# Designing a minibinder against a Bacillota thioesterase domain-containing protein

Our target is a thioesterase domain-containing protein from Bacillota.

Target sequence: MGGLMEKMKEDPFANYLGITIEDVEEGYAKVSMEVKEHLLNFHGSTNGGAIFSLADVAFACASNSHNQAAVGIAMTMYYMQASEIGDRLVAIAREETKPNRLGVYRIEVLNDKEELIALAEGMVYRKKDKLVP

Starting minibinder: GESLFEIFVQKMREVIKDLEEDDDDDDEDEKAFMERLKEKFKEFMKKFAEEVESGGAEASYSEAEFDGDNFSVLRFNFKDDDGKSEVVFFFFPN

Predicted structure:
């Protein structure tokens, strides 16, 4: 888990967005992001793409937590309420199924008040390769 | 009441379960499995869009190819008492 955690922290997209990996366990991940000015849409609310990206990082961490390469092949997203500058958003991904080839993960995006900002469900294809030798 | 998101994900999980049960002990190679998965998900998405439209909501299904990759997008737009709701599904199996 330690070596896998370090590899996951090398995600340049997540680092660019300011996403912090809080916890990764088998089939589980918690990541966070503070909403800063560069993450806003033209209405002044949090960009939906930023929320998607936060959910996607949680999904990637959880799905690759088994040290088996897992590639995302589907993602569905449901935006429930707006988020504003200064919010701290947390995405929590949990493994829903454990099939051999396909994995399904549920992602919840929450604000500081633990209100749902968005829901997502992602699907991965599990390759035979390991992430870390 | 279940939202369209919850209904969609439940049906998606059923498709996944059926795909795995037909893949007897991982004998099917990756390419063949992915082709079967693509066909099943296309059928599922089109059928689900038809059901959404028959229920009075708006749905669209489209396919795109970008830089050699194939993508499918299914978009639902649903109007409730509080306004417009949207669910978007991206399928990118390449």
């Amino acid at each position: 888990m330690g070596g896998l955690m370090e590899k996951m922290k090398e995600d340049p997209f997540a680092n660019y967005l300011g996403i912090t990996i809080e916890d990764v366990e088998e089939g589980y991940a918690k990541v966070s992001m503070e909403v800063k000015e560069h993450l806003l849409n033209f209405h002044g609310s949090t960009n939906g793409g930023a929320i998607f990206s936060l959910a996607d990082v949680a999904f990637a961490c959880a799905s690759n937590s088994h040290n088996q390469a897992a590639v995302g092949i589907a993602m569905t997203m449901y935006y429930m309420q707006a988020s504003e500058i200064g919010d701290r958003l947390v995405a929590i991904a949990r493994e829903e199924t454990k099939p051999n080839r396909l994995g399904v993960y549920r992602i919840e995006v929450l604000n500081d008040k633990e209100e749902l900002i968005a829901l997502a469900e992602g699907m991965v294809y599990r390759k035979k390769d390991k992430l870390v030798p | 009441g279940e939202s369209l998101f919850e209904i969609f994900v439940q049906k998606m999980r059923e498709v996944i379960k059926d795909l795995e049960e037909d893949d007897d002990d991982d004998d099917e190679d990756e390419k063949a499995f992915m082709e079967r998965l693509k066909e099943k998900f296309k059928e599922f998405m089109k059928k689900f869009a038809e059901e959404v439209e028959s229920g009075g909501a708006e749905a669209s299904y489209s396919e795109a190819e970008f830089d050699g990759d194939n993508f499918s997008v299914l978009r639902f737009n649903f109007k409730d008492d509080d306004g417009k709701s949207e669910v978007v599904f991206f399928f990118f199996p390449n």

Every structure and binding outcome we discuss comes from a model, and none has been measured.

## 1. F89S

We begin with F89S in the binder's third strand, and predicted affinity is far lower. In the starting design, our incumbent, Phe89 rests against the target's Ala74 and Thr76. With serine there, the model finds no convincing way to dock the binder. Presumably a small polar group cannot replace the ring's nonpolar surface, and we keep the incumbent.

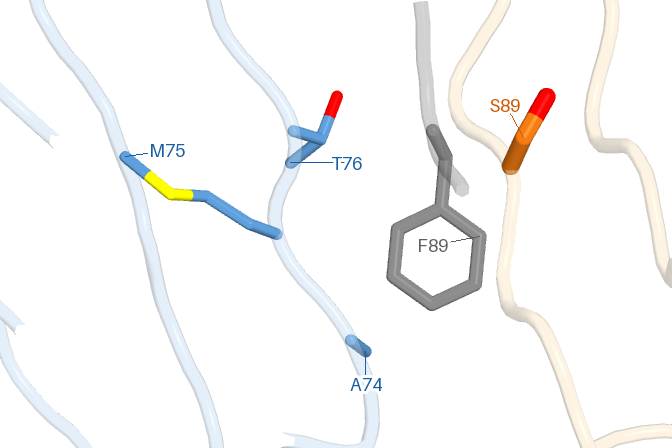
F89S beside target Ala74, Met75 and Thr76, with the old side chain gray, the new one orange and target residues blue, as in all close-ups. These views use one predicted model apiece and draw its polar contacts as dashes; some don't hold up in repeat predictions, and the text doesn't count them.

## 2. V87L

On the same strand, V87L is expected to reduce affinity. Val87 sits against the target's Tyr78, whereas leucine only grazes its Met77. Binder Leu37 picks up target Met123, but binder Phe92 loses target Ile73. Valine's compact, branched shape may simply suit this strand better, so it stays.

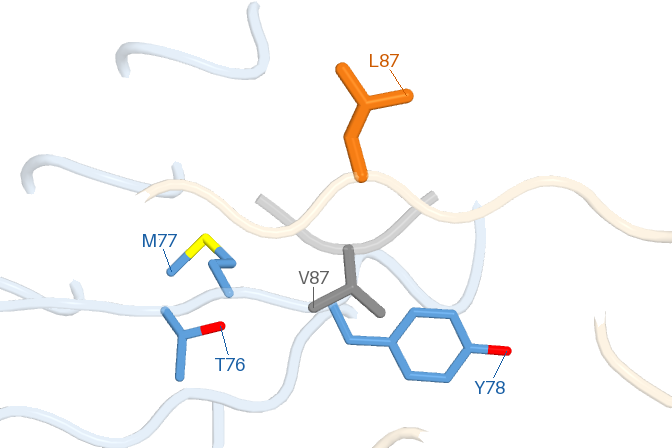
V87L near target Thr76, Met77 and Tyr78.

## 3. E28W and P93L

Pairing E28W with P93L gives a variant that is probably less likely to bind, by the model. Glu28, in a binder loop, hydrogen-bonds through its backbone to the target's Arg101. Tryptophan instead lies against target Asn100, Arg101 and Lys128 and hydrogen-bonds to Tyr125. At the end of the third strand, proline and leucine alike just brush target Ile73. The added contacts don't explain the outcome, and we keep neither mutation.

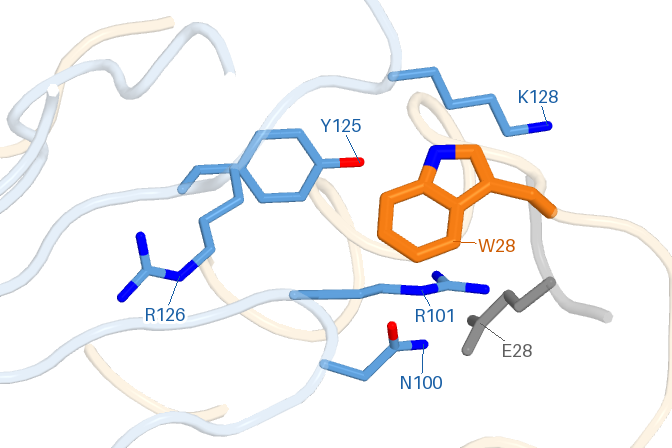
E28W among target Asn100, Arg101, Tyr125, Arg126 and Lys128, with the old binder laid onto the new pose.

## 4. V88L and F90Y

With V88L and F90Y, predicted affinity is about unchanged. In the incumbent, the backbones of these third-strand residues hydrogen-bond to the target's Thr76 and Met75, respectively. In the variant, Leu88 hardly reaches Met75, while Tyr90 leans on target Ile73 and Ala74. Gains and losses may be cancelling, and the incumbent stands.

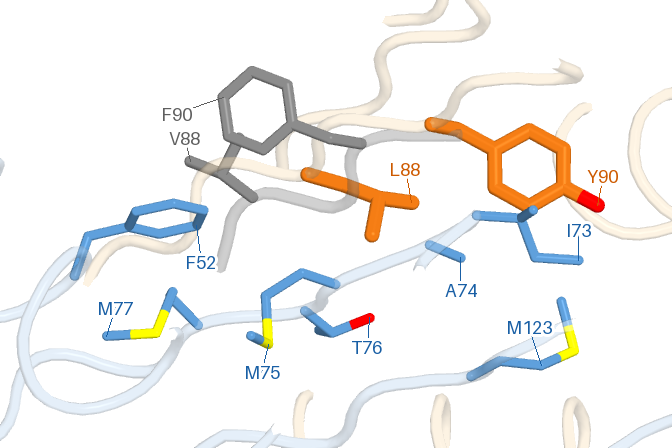
V88L and F90Y near target Phe52, Ile73 to Met77, and Met123.

## 5. E20R and L37I

The combination of E20R and L37I is computed to be strongly unfavorable. Glu20, on the binder's first helix, touches the target's Pro99 and Arg101 and hydrogen-bonds to the backbone of Arg101 and Leu102. Arginine gives up those bonds and lies against target Asn100. On the second helix, isoleucine keeps Leu37's contact with Leu102. That makes position 20 the likelier culprit, though this pair cannot prove it, and we drop both.

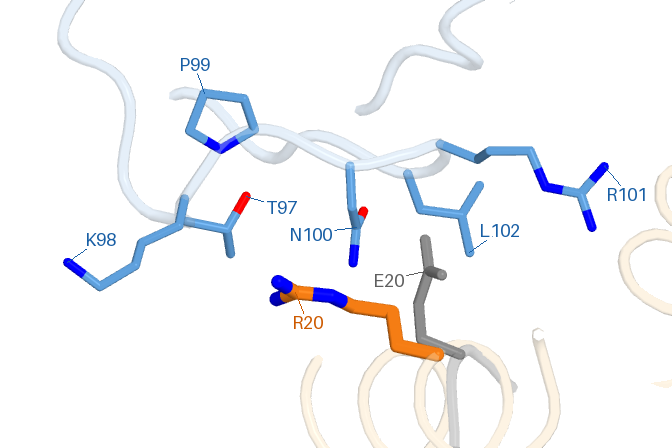
E20R beside the target stretch from Thr97 to Leu102.

## 6. E20A

For E20A alone, predicted affinity is lower. Alanine still touches the target's Pro99, but the hydrogen bonds to Arg101 and Leu102 are gone. A carboxylate can accept bonds from backbone NH groups, which neither alanine's nor arginine's side chain can do. That would fit both results, and we retain Glu20.

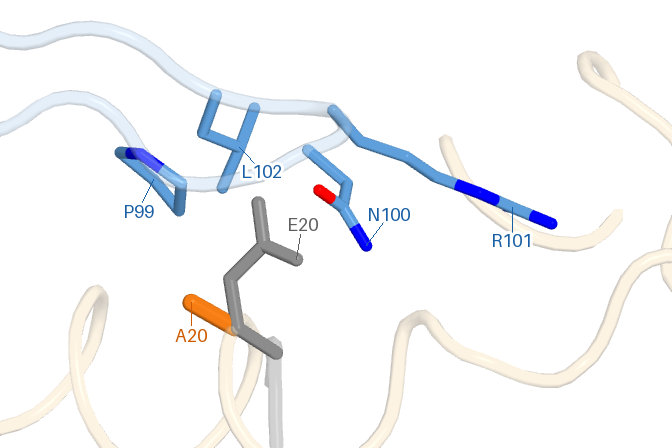
E20A near target Pro99, Asn100, Arg101 and Leu102.

## 7. F33L

On the binder's second helix, F33L is expected to reduce affinity sharply. Phe33 nestles against the target's Arg101, Leu102 and Tyr125, and with leucine no reliable complex emerges. Leucine is hydrophobic too, so the site seems to need the ring's size or flat face. Phe33 stays.

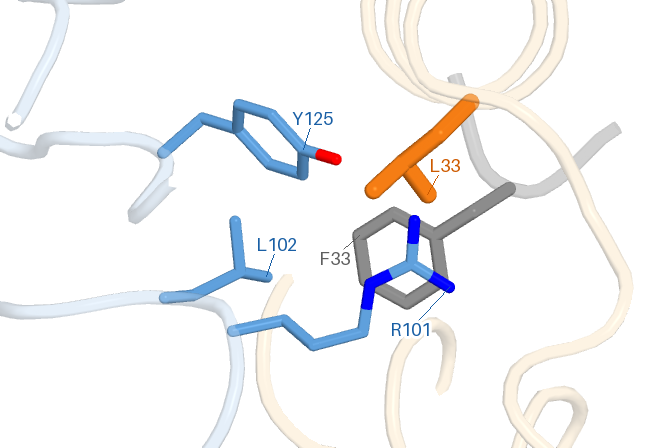
F33L beside target Arg101, Leu102 and Tyr125.

## 8. F33K and E86P

A variant carrying F33K and E86P is much less likely to bind, by the model, which again cannot place it with confidence. Lysine removes the same ring and would bring positive charge near the target's Arg101. Glu86 only skims target Met77, but proline lacks a backbone NH and could distort the binder's third strand. Either change might be responsible, and both are discarded.

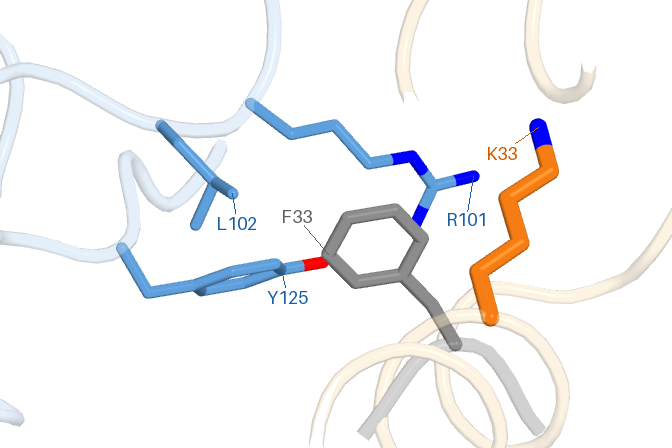
F33K near target Arg101, Leu102 and Tyr125, with the variant laid onto the earlier design's pose.

## 9. D29L and F89L

Now take D29L with F89L, where predicted affinity is far lower. The binder's loop residue Asp29 has only a glancing contact with target Arg101, while Phe89 covers target Ala74 and Thr76. The variant has no dependable pose. Given the serine result, I suspect the missing ring, but we haven't separated the mutations and keep neither.

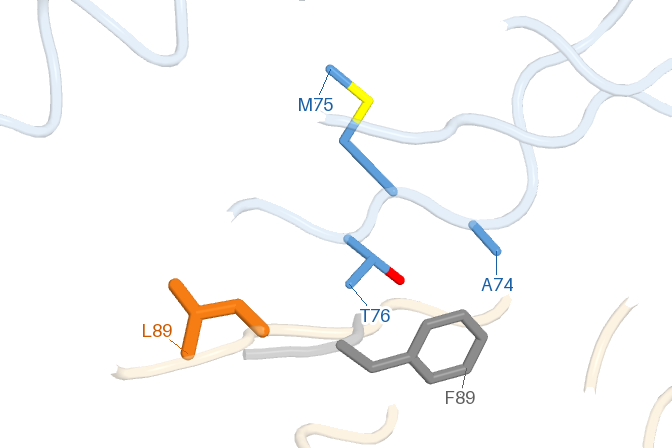
F89L beside target Ala74, Met75 and Thr76.

## 10. E86V

Back on the third strand, E86V is computed to be favorable. Glutamate scarcely meets the target's Met77, whereas valine settles against its Tyr78. Valine favors strands and offers that ring a nonpolar partner, which may explain the gain.

Notice that the surroundings move too. Binder Phe8 and Val9 reach target Thr76, binder Asp80 hydrogen-bonds to Tyr78, and binder Phe89 leaves target Ala74. This variant becomes the incumbent.

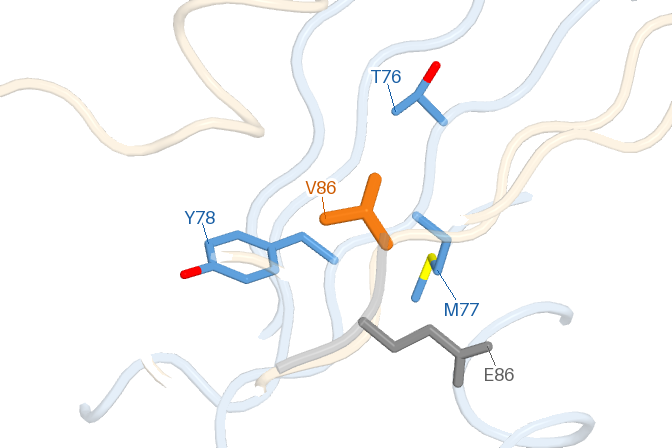
E86V near target Thr76, Met77 and Tyr78.

## 11. M12L and V88A

Adding M12L and V88A is expected to enhance affinity. On the first helix, Met12 only brushes the target's Thr76 and Met123, while leucine sits against Met123. On the third strand, alanine keeps valine's contact with Thr76 using less bulk.

Elsewhere, binder Asp82 takes over the hydrogen bond to target Tyr78, and binder Lys84 bonds to the backbone of target Met80. The binder may be seating more snugly, though we can't credit either mutation alone. Both join the incumbent.

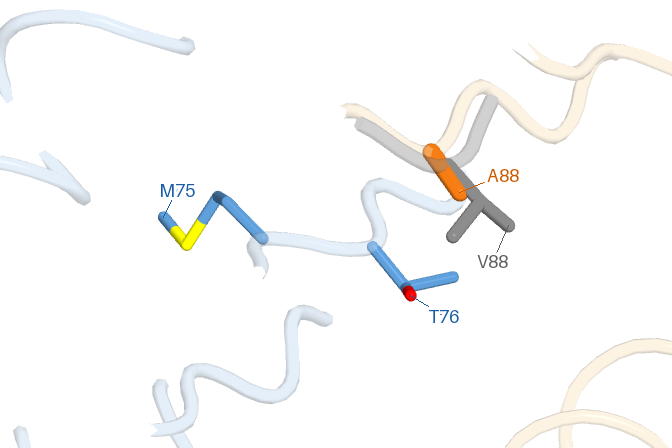
V88A beside target Met75 and Thr76.

## 12. F89S

We apply F89S to this incumbent, and predicted affinity is essentially the same. Phe89 now touches the target's Phe52 and pairs backbone to backbone with its Met75. Serine loses the ring contact but keeps the pairing.

Why so different from the first variant? At the start, Met75 paired with binder Phe90, so the strand appears to have slipped by one residue. Position 89 now seems to contribute mainly through its backbone. With nothing gained, we keep the incumbent.

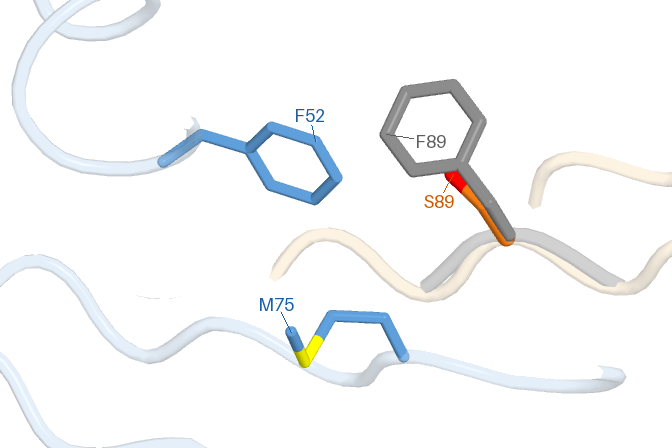
F89S near target Phe52 and Met75.

## 13. F8K and E28L

Together, F8K and E28L are computed to be highly unfavorable. Phe8, on the first helix, contacts the target's Thr76. Lysine keeps that contact, hydrogen-bonds to Thr76 and forms a salt bridge with target Glu121. In the loop, leucine preserves Glu28's backbone bond to target Arg101.

However, binder Phe5, Val9 and Arg13 lose target Ala120, Thr76 and Val104, respectively, as other contacts form. Burying a charge or removing the loop's acid may cost more than the new bonds return. We keep neither.

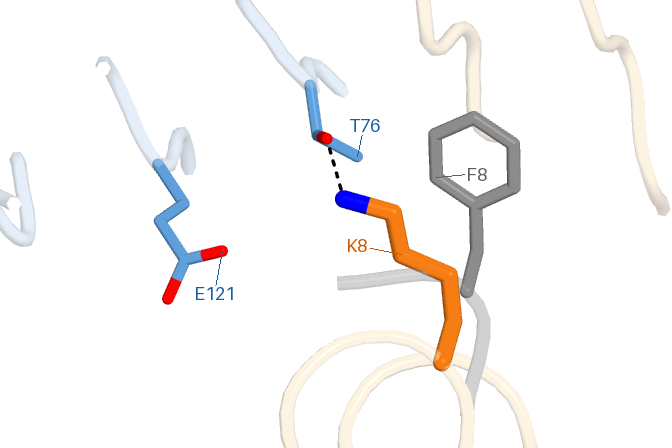
F8K beside target Thr76 and Glu121.

## 14. I16T and S85N

With I16T and S85N, the binder is far less likely to bind, by the model. Threonine still touches the target's Leu102 and Met123, as Ile16 does from the first helix, but it brings a hydroxyl to a greasy patch. Ser85, on the third strand, pairs with the backbone of target Tyr79, while asparagine makes no lasting contact. Either change could hurt, and the incumbent holds.

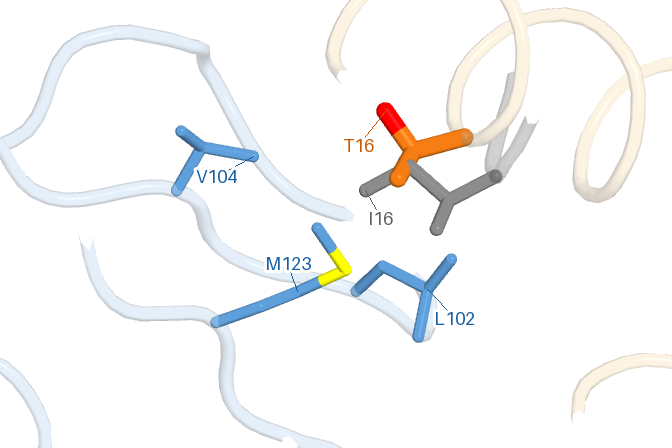
I16T near target Leu102, Val104 and Met123.

## 15. D23G and F90R

Predicted affinity is much lower for D23G with F90R. Glycine removes the salt bridge between the binder's loop residue Asp23 and the target's Arg101. On the third strand, Phe90 lies against target Ala74, whereas arginine instead makes a backbone hydrogen bond with target Ile73. This pair can't tell us which change matters, and we set it aside.

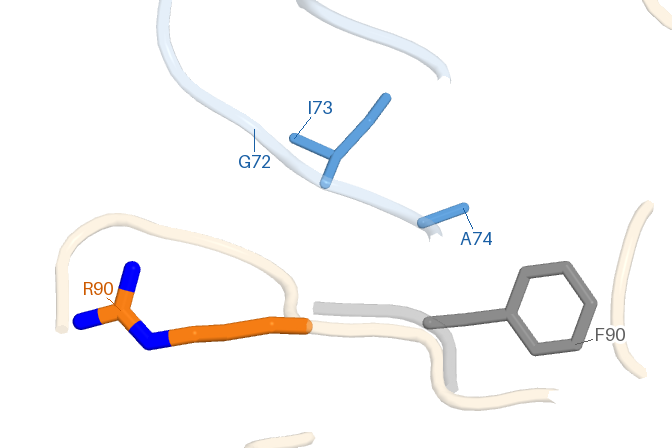
F90R beside target Gly72, Ile73 and Ala74.

## 16. D23G

By itself, D23G is computed to be roughly neutral. Glycine has no stable contact with the target, but binder Glu28 now forms a salt bridge with target Arg101. The acid-rich loop seems to have a substitute at hand. The incumbent keeps Asp23.

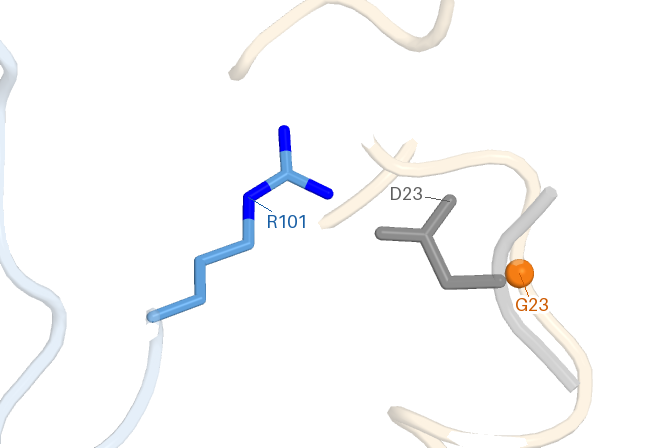
D23G near target Arg101.

## 17. F90R

F90R alone is expected to reduce affinity greatly, enough to account for the double variant's result. Arginine again bonds to the backbone of target Ile73 but gives up the ring's contact with target Ala74. Further along the binder, Asp82 and Lys84 lose their hydrogen bonds to target Tyr78 and Met80. A flexible, charged side chain seems a poor match for this nonpolar spot, so Phe90 stays.

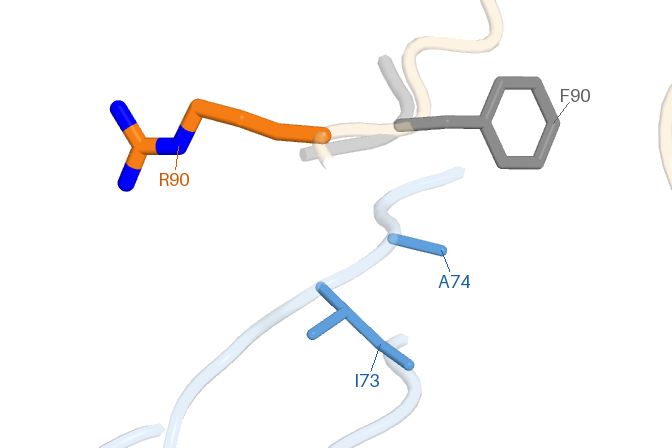
F90R near target Ile73 and Ala74.

## What the predictions favor

Our best design carries M12L, E86V and V88A. Its modelled interface is confident, and its predicted affinity is far higher than the starting design's.

Final sequence: GESLFEIFVQKLREVIKDLEEDDDDDDEDEKAFMERLKEKFKEFMKKFAEEVESGGAEASYSEAEFDGDNFSVLRFNFKDDDGKSVVAFFFFPN

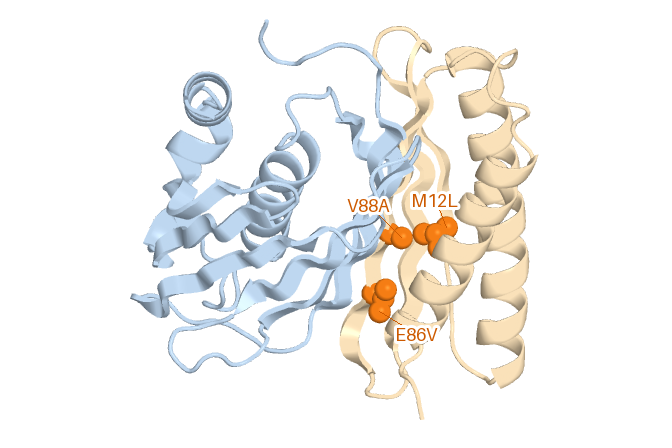
The whole final complex, with the target pale blue, the binder pale orange and side chains that differ from the start as orange spheres.

So what does this target want? The predictions favor a binder strand that pairs with the target's backbone at Ile73, Met75, Met77 and Tyr79. Along that strand, they favor valine at binder position 86 against Tyr78 and an aromatic ring at 90 against Ala74. Alanine at 88 is favored together with leucine at 12. Position 89 appears to need its ring in the starting alignment but tolerates serine after the shift.

On the helices, the model favors nonpolar residues over target Thr76, Leu102 and Met123, as binder Phe8, Leu12 and Ile16 provide. Binder Phe33 belongs against target Arg101, Leu102 and Tyr125, and binder Glu20 where it can bond to the backbone of Arg101 and Leu102. Asp23 is dispensable, perhaps because another acid is nearby.

The predictions argue against removing the ring at 33, dropping the acid at 20 or putting arginine at 90. Less certainly, they argue against polar or charged residues at 8 and 16, even where the contacts survive or new bonds appear.